Designing an antibody against a MoaD/ThiS family protein

The target is a MoaD/ThiS family protein from Parvularcula marina, or possibly one domain of it.

Target sequence: MLRVVLYGKFVDLAGEPDFALKLPQAEMSVEEVVSLIAETRGDLAVELGKESTRIAVNDVLDVTGPRLTDGDEIAFLPPVSGG

Starting antibody Fv, with its heavy and light chains each numbered sequentially: VH: DVQLQESGPSLVKPSQTLSLTCSVTGDIEDVLFDSWIRKFPGNRLEYMGYVINEKIKGYNPSLKSRISITRDTSKNQYYLDLNSVTTEDTATYYCANLDLDYWGQGTLVTVSA VL: DIVLTQSPATLSVTPGNSVSLSCRASQSVGTKLHWYQQKSHESPRLLIKFASELESGIPSRFSGSGSGTDFTLSINSVETEDFGMYFCQQALNGLYTFGGGTKLEIK

Predicted complex (target, then binder):
Amino acid sequence: MLRVVLYGKFVDLAGEPDFALKLPQAEMSVEEVVSLIAETRGDLAVELGKESTRIAVNDVLDVTGPRLTDGDEIAFLPPVSGG
Amino acid sequence: DVQLQESGPSLVKPSQTLSLTCSVTGDIEDVLFDSWIRKFPGNRLEYMGYVINEKIKGYNPSLKSRISITRDTSKNQYYLDLNSVTTEDTATYYCANLDLDYWGQGTLVTVSA
Amino acid sequence: DIVLTQSPATLSVTPGNSVSLSCRASQSVGTKLHWYQQKSHESPRLLIKFASELESGIPSRFSGSGSGTDFTLSINSVETEDFGMYFCQQALNGLYTFGGGTKLEIK
Repeated sequence: MLRVVLYGKFVDLAGEPDFALKLPQAEMSVEEVVSLIAETRGDLAVELGKESTRIAVNDVLDVTGPRLTDGDEIAFLPPVSGG
Repeated sequence: DVQLQESGPSLVKPSQTLSLTCSVTGDIEDVLFDSWIRKFPGNRLEYMGYVINEKIKGYNPSLKSRISITRDTSKNQYYLDLNSVTTEDTATYYCANLDLDYWGQGTLVTVSA
Repeated sequence: DIVLTQSPATLSVTPGNSVSLSCRASQSVGTKLHWYQQKSHESPRLLIKFASELESGIPSRFSGSGSGTDFTLSINSVETEDFGMYFCQQALNGLYTFGGGTKLEIK
């Protein structure tokens, strides 16, 4: 299982701060993970896929080209909304 | 809107710890994550680091173990500690959000005997 | 460590003329490059994000272009309020770096 952690407005959109995702492949890209989320959570996936959305993989912010596997954690961070 | 404001001493002696506070106010609907940046005499900007939480944080390697960035979510405050300062640490210090689109006004810190 | 080299260091211009400022990265950053303006006694102000996206509230005379390693900030018909420092910033990873800046000054 991949652990998906959400921050800020993504928590409200998903109705929960984190969830587990069963991976159909041994390893997946971020784009493939977002597409998998879109199968059941289309509105969340649209927001997670935006260029303004930042990621951390296993606590490392802005990892370039990560290959996500079982036991990994991916966090999605939105831009700050003020005013 | 979101406002950030730096506070702390304007003068620090060499070998001491520089400690600054970033206070966040305004209409915050999402979590604000903090960054620290400094501007040296001569207009060079240096990104110092960021904090999201206890696990996800990062520091400029040039600052090594001298830097610590922490947060107090109950006060909407972020803290910069820079240990063992020298005159080369004289700069204007800014706090900003993670994406650097909201900045504090900046505070000049002079390191002098 | 991603080094950003800005040129020229100083650019003198008469108001009404157009200018271009260069930022060159030591390795590809894709489109993860932002531009900031800093006037005297002010905080940096975000102008352009992701190489070419104009930030809300920024005049349309500002524009950005480029990808990979070569980036340009353009100011069409410079106004007197535009004088000051301009910085590029890479956003490829969470430990950002800034260029050395270009000073835009009145000719």

All structures and outcomes here are computed rather than measured, with the effect of each substitution inferred from a prediction of the interface.

Light F50 rests against the target's E51 and S52. If a design with F to W at position 50 were built, would it beat the starting antibody? Probably not; it is predicted to fall short, so the start remains the current lead. The tryptophan keeps E51 but loses S52, while light T31 loses its hydrogen bond to target E51 and heavy Y102 leaves target V80. The larger ring may nudge its neighbours out of place.

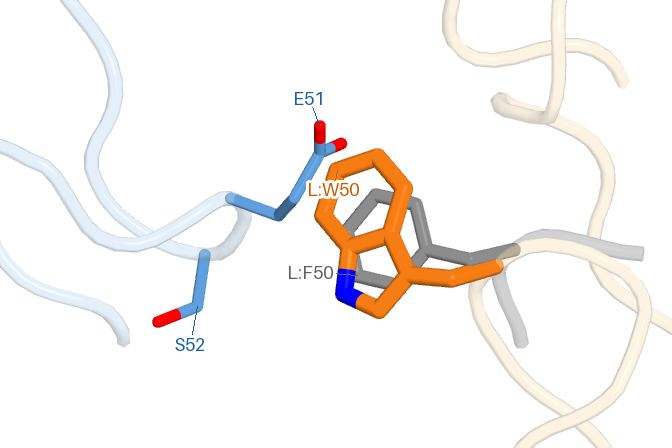
Light F to W at position 50 beside target E51 and S52, with the old side chain gray, the new one orange and target residues blue. Only one of the repeated predictions is pictured each time, with dashes for its possible hydrogen bonds; the description keeps to bonds found in a majority of the models.

Heavy I52 lies against target L61 and L77, and light T31 hydrogen-bonds to target E51. Does a design with heavy I to M at position 52 and light T to S at position 31 outperform the current lead? No, it underperforms in the prediction. Methionine trades L61 for target Y7, serine makes no lasting contact, and heavy F33, heavy Y102 and light F50 each lose a contact. Added flexibility may loosen the fit, though either substitution could be responsible.

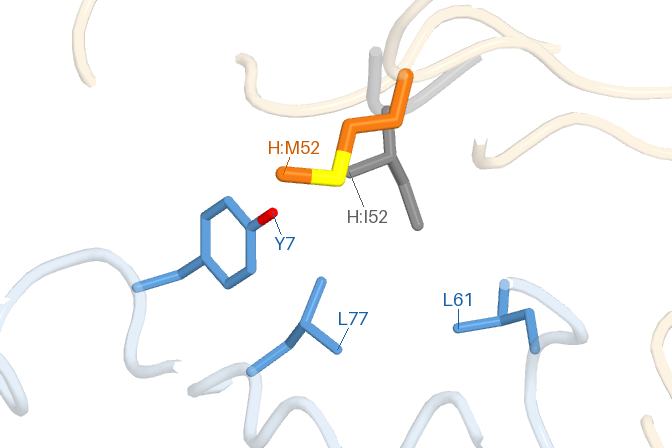
Heavy I to M at position 52, with target Y7, L61 and L77.

Heavy F33 meets target Y7 and L77, sharing the latter with heavy I52. Does pairing heavy F to Y at position 33 with heavy I to S at position 52 help or harm? It harms predicted binding greatly. The antibody no longer has a reliable placement on the target. Both substitutions bring hydroxyl groups to a greasy patch, where burying them may be costly.

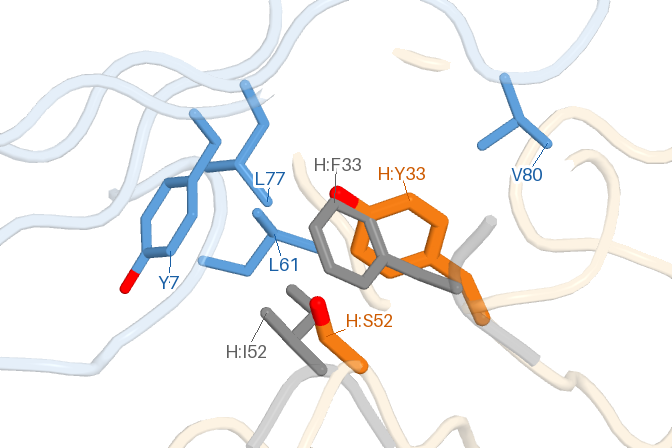
Heavy F to Y at position 33 and I to S at position 52, with target Y7, L61, L77 and V80.

Heavy I56 touches target A56 and D59, while light F50 covers target E51 and S52. How do heavy I to Y at position 56 and light F to Y at position 50 affect recognition? Predicted recognition suffers badly. No dependable arrangement of the complex emerges. Crowding from the new ring at heavy 56 is plausible, but the extra hydroxyl at light 50 could also contribute.

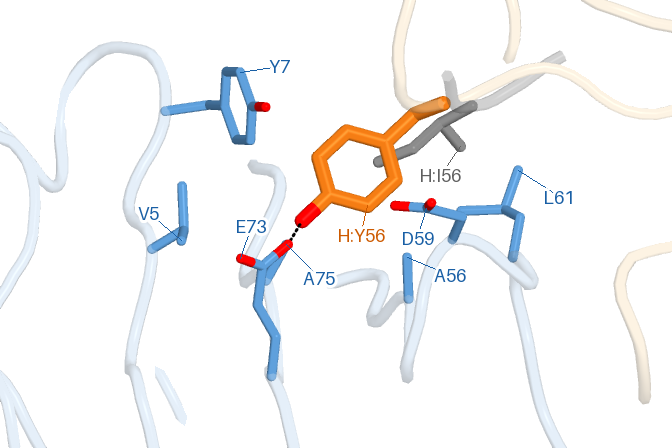
Heavy I to Y at position 56, with target V5, Y7, A56, D59, L61, E73 and A75.

Heavy L98 nestles against target R54 and L61, and its backbone hydrogen-bonds to R54. Does L to Y at position 98 make the antibody a weaker binder? Yes, it is predicted to be weaker. Tyrosine still touches R54 and bonds to the backbone of target P78, but the L61 contact and the bond to R54 disappear. Heavy D99 and Y102 gain contacts with target P79 and S81, while heavy F33 loses target Y7. The ring seems to shift an arrangement that leucine suits better.

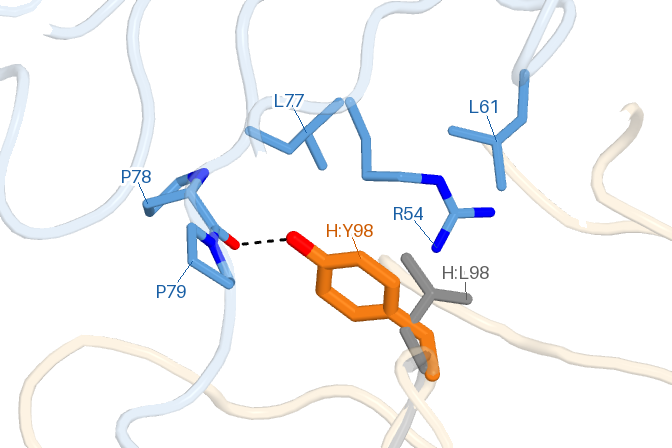
Heavy L to Y at position 98, with target R54, L61, L77, P78 and P79.

Heavy N53 forms a hydrogen bond with target Y7. Does N to L at position 53 improve binding, or is it a liability? It is a severe liability in the prediction. Leucine touches Y7 but cannot hydrogen-bond through its side chain. Heavy F33 also moves from Y7 to target V80, which heavy Y102 loses. With only one substitution involved, this suggests that Y7 needs a polar partner here.

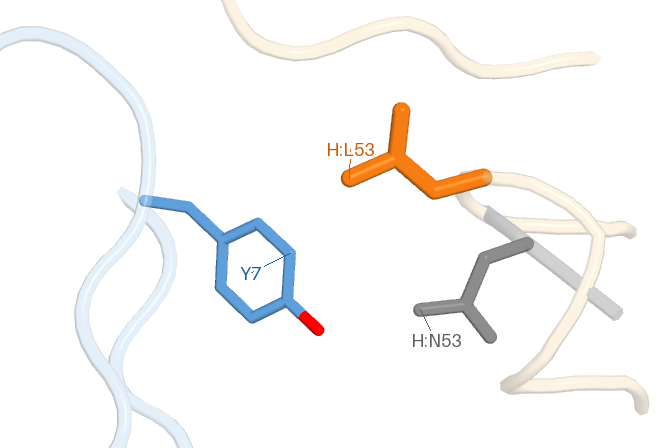
Heavy N to L at position 53, with target Y7.

Heavy D30 sits against target G8 and K9 and hydrogen-bonds to the K9 backbone, while light N93 only grazes target D62. Would a design with heavy D to T at position 30 and light N to I at position 93 beat the current lead? Probably not; it is expected to bind less well. Threonine contacts target V80 instead, and isoleucine still just brushes D62. The lost grip on G8 and K9 is the visible suspect, although the light substitution cannot be cleared.

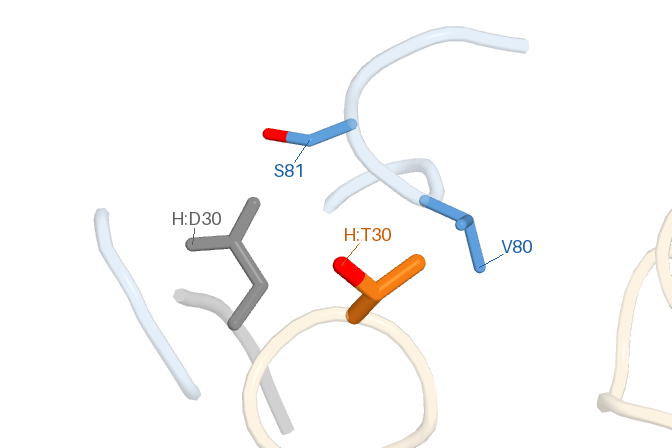
Heavy D to T at position 30, with target V80 and S81 and the old binder laid onto the new pose.

Heavy Y50 leans on target L61, and light T31 bonds to target E51. Is it fair to say that heavy Y to R at position 50 with light T to V at position 31 outperforms the current lead? No, the prediction puts it far behind. Its position on the target becomes uncertain. Arginine brings a charge to a hydrophobic contact and valine lacks threonine's hydroxyl, so both are plausible causes.

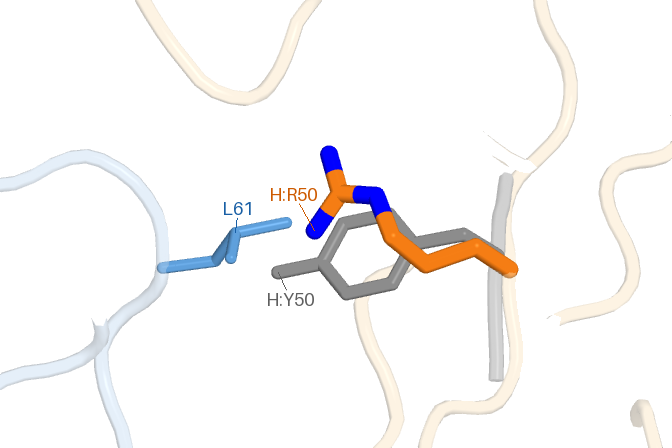
Heavy Y to R at position 50, with target L61 and the variant laid onto the earlier design's pose.

Heavy K55 forms a salt bridge with target D59 but also lies near the positive target R3, and heavy Y102 touches target V80. Do heavy K to Y at position 55 and Y to W at position 102 help or harm? Together they harm predicted binding. The new tyrosine scarcely reaches D59, and tryptophan meets target G82 in place of V80. Glycine offers little surface compared with valine, so that exchange may matter, as may the loosened hold on D59.

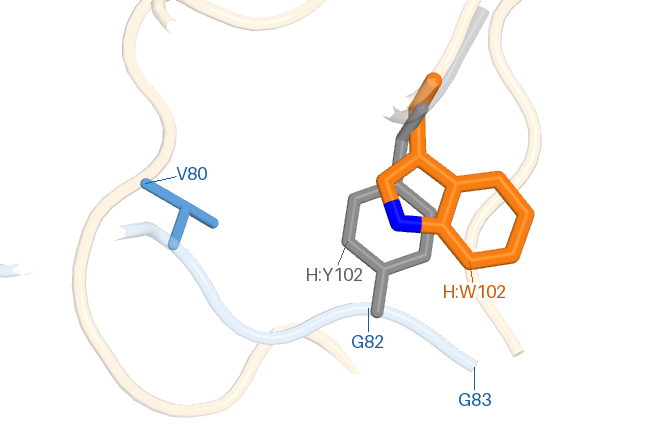
Heavy Y to W at position 102, with target V80, G82 and G83.

Heavy I52 and L98 both touch target L61, with I52 also reaching target L77 and L98 holding target R54. What do heavy I to A at position 52 and L to V at position 98 do to recognition? It suffers in the prediction. Alanine has no stable contact, and valine only skims R54 and L61. Heavy F33 loses target Y7 and light G94 loses its bond to target D62, despite new contacts elsewhere. The shorter side chains probably leave the hydrophobic centre underfilled.

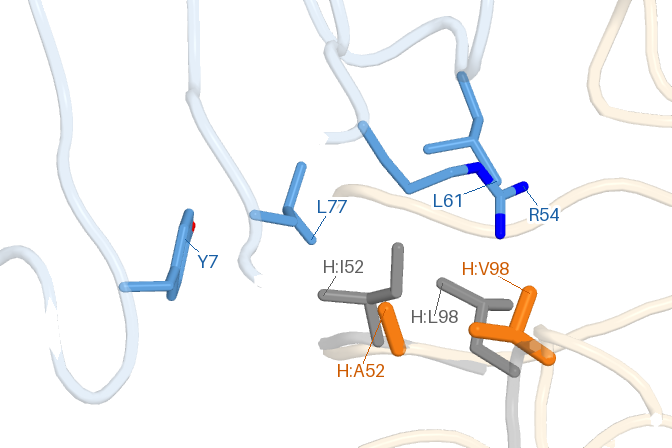
Heavy L to V at position 98 and I to A at position 52, with target Y7, R54, L61 and L77.

Heavy E29 lightly brushes target S81, as heavy V31 does target V80. Do heavy E to V at position 29 and V to E at position 31 make a weaker binder? No, a stronger one is predicted, and this design becomes the current lead. The valine has no regular contact, but the glutamate settles against target G8, and heavy I28 now meets target V80, S81 and G82. Moving the charge may reseat this loop, though neither substitution can claim the gain alone.

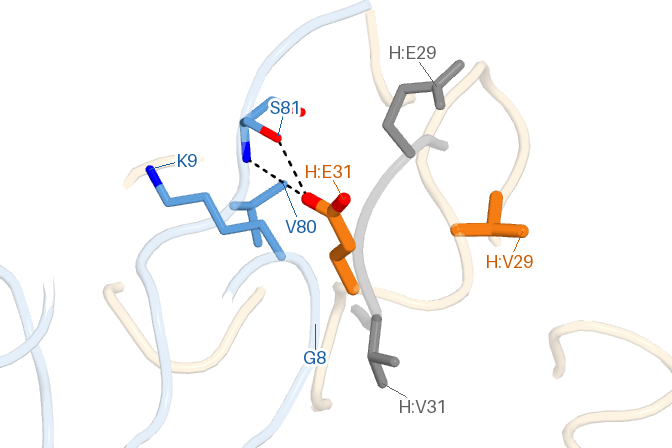
Heavy V to E at position 31 and E to V at position 29, with target G8, K9, V80 and S81.

Heavy I56 contacts target A56 and D59, while light Y96 lies against target R54 and hydrogen-bonds to it. Do heavy I to A at position 56 and light Y to T at position 96 improve binding, or are they a liability? They improve predicted binding, and both are carried into the current lead. Alanine keeps only D59, and threonine loses steady contact with the target. Heavy K55 gives up salt bridges to target D59 and E73 but escapes the repulsion of target R3. That relief, or reduced crowding, might help, but the contacts do not readily explain the gain.

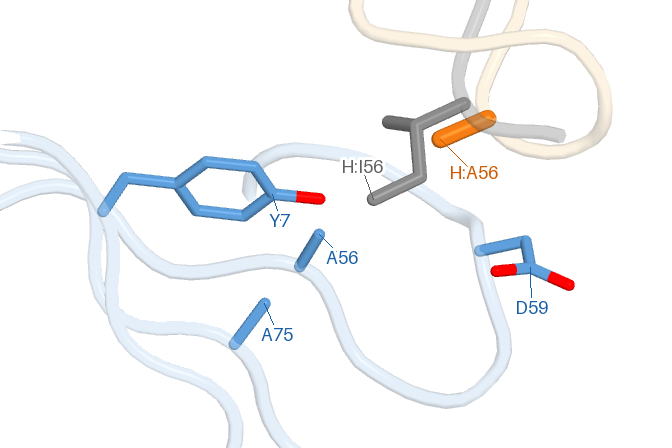
Heavy I to A at position 56, with target Y7, A56, D59 and A75.

Light N93 now sits at the fringe of target L61 and D62. Would a design with N to T at position 93 beat the current lead? Most likely, yes; it is predicted to bind better and takes over as the current lead. Threonine retains only a faint contact with D62. The gain belongs to this one substitution, but the contacts offer no explanation for it.

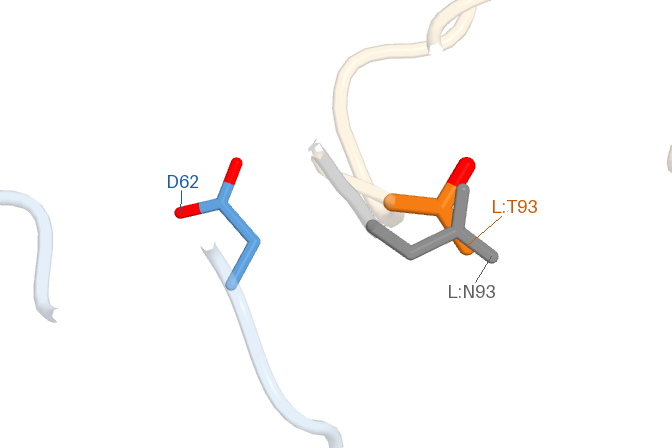
Light N to T at position 93, with target D62.

Heavy Y50 now both rests on target L61 and hydrogen-bonds to its backbone. Does Y to L at position 50 outperform the current lead? No, it underperforms by a wide predicted margin. The complex has no trustworthy arrangement. Like the earlier arginine, leucine lacks tyrosine's ring and hydroxyl, which suggests that hydrophobicity alone is not enough here.

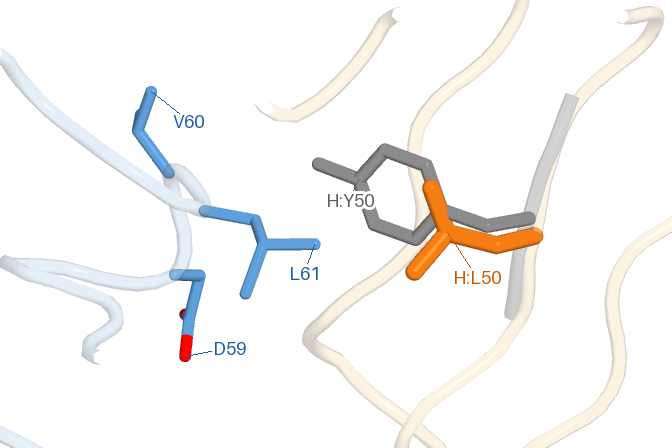
Heavy Y to L at position 50, with target D59, V60 and L61.

Heavy L32 makes only glancing contact with target V80 in the current lead. Does L to M at position 32 help or harm? Neither, really; predicted binding is about level, and leucine stays. Methionine touches V80 just as lightly, so this marginal position seems to accept either hydrophobic side chain.

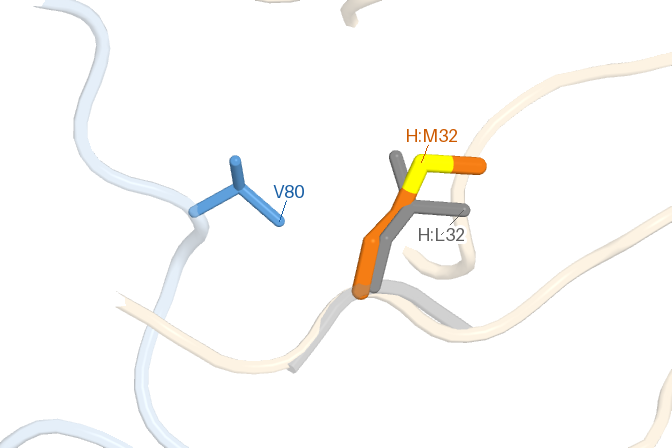
Heavy L to M at position 32, with target V80.

Heavy N53 still bonds to target Y7, whereas light L95 has no consistent target contact. How do heavy N to D at position 53 and light L to I at position 95 affect recognition? It looks essentially the same in the prediction, and neither is kept. Aspartate preserves the hydrogen bond, and isoleucine stays out of contact. Set beside the earlier leucine at heavy 53, this suggests that the bond matters more than whether the side chain is charged.

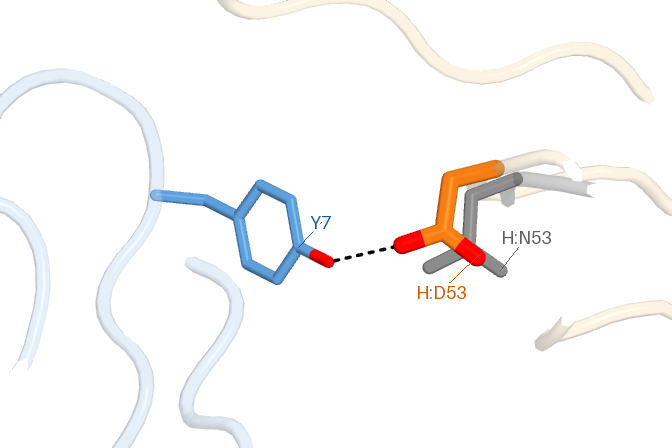
Heavy N to D at position 53, with target Y7.

Heavy F33 lies across target Y7 and L77, and light L92 just reaches target D62 and T64. Do heavy F to D at position 33 and light L to Y at position 92 weaken binding? Yes, the design is predicted to be far weaker. Tyrosine gains firmer contact with T64, but aspartate hardly meets L77, and heavy N53 loses its bond to Y7. Heavy K55 returns to target R3 and E73. Replacing a ring with a charge on this hydrophobic patch is the likelier cause, though it is not tested alone.

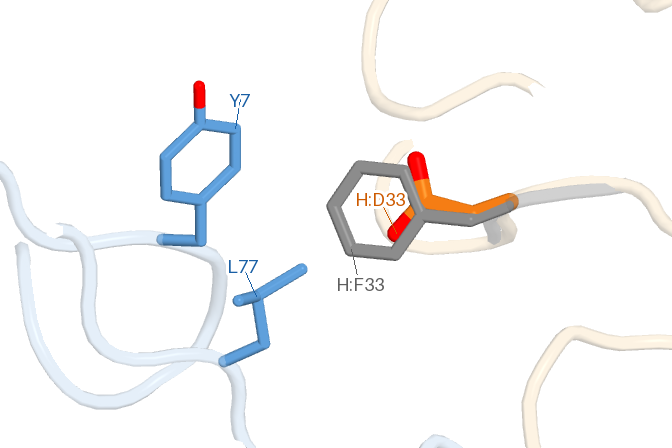
Heavy F to D at position 33, with target Y7 and L77.

Heavy E31 now only grazes target G8, and heavy Y102 rests on target V80. Are heavy E to V at position 31 and Y to N at position 102 an improvement or a liability? They are a predicted liability, and the current lead stands. Valine brushes V80, asparagine moves to target G82, and heavy N97 gains a bond to the V80 backbone. As with tryptophan at 102, leaving V80 may be costly, but undoing the earlier substitution at 31 could matter too.

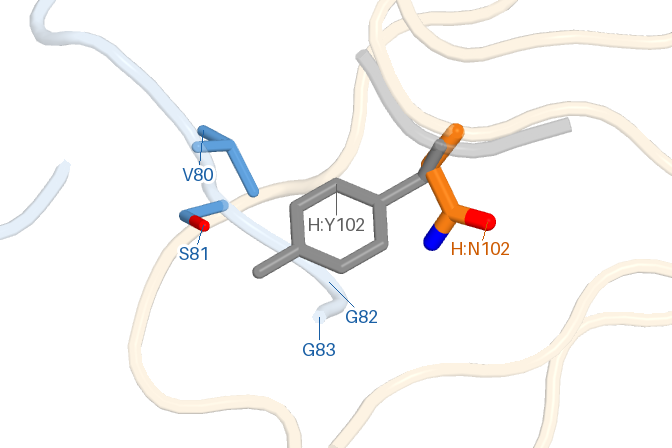
Heavy Y to N at position 102, with target V80, S81, G82 and G83.

The best design overall carries heavy E to V at position 29, V to E at position 31 and I to A at position 56, plus light N to T at position 93 and Y to T at position 96. It is predicted to bind far better than the start, with a confidently modelled interface.

Its sequence: VH: DVQLQESGPSLVKPSQTLSLTCSVTGDIVDELFDSWIRKFPGNRLEYMGYVINEKAKGYNPSLKSRISITRDTSKNQYYLDLNSVTTEDTATYYCANLDLDYWGQGTLVTVSA VL: DIVLTQSPATLSVTPGNSVSLSCRASQSVGTKLHWYQQKSHESPRLLIKFASELESGIPSRFSGSGSGTDFTLSINSVETEDFGMYFCQQALTGLTTFGGGTKLEIK

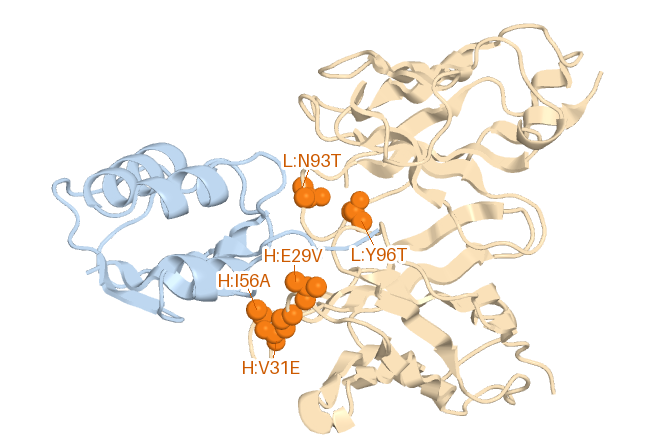
The whole final complex, with the target pale blue, the binder pale orange and side chains that differ from the start as orange spheres.

The predictions favor close-fitting hydrophobic cover for target Y7, L61 and L77, supplied by phenylalanine at heavy 33, isoleucine at heavy 52 and leucine at heavy 98. They also favor tyrosine at heavy 50 for the backbone of target L61, and a small hydrogen-bonding residue, asparagine or aspartate, at heavy 53 for Y7. Around this centre, target R54 is held by the heavy L98 backbone and the negative charge of heavy D99, target V80 by heavy N97 and Y102, and target E51 by the light T31 hydroxyl and light F50 ring. Target D59 needs contact with heavy 55 and 56 at most, since a design without the salt bridge fares well.

The predicted gains come from the margins: the rearranged charge at heavy 29 and 31, smaller side chains at heavy 56 and light 96 together, and threonine at light 93. The clearest things to avoid are larger rings at light 50 or heavy 98 and leucine at heavy 50 or 53. Paired substitutions also argue, less firmly, against shrinking the hydrophobic centre, making it polar, or replacing heavy Y102.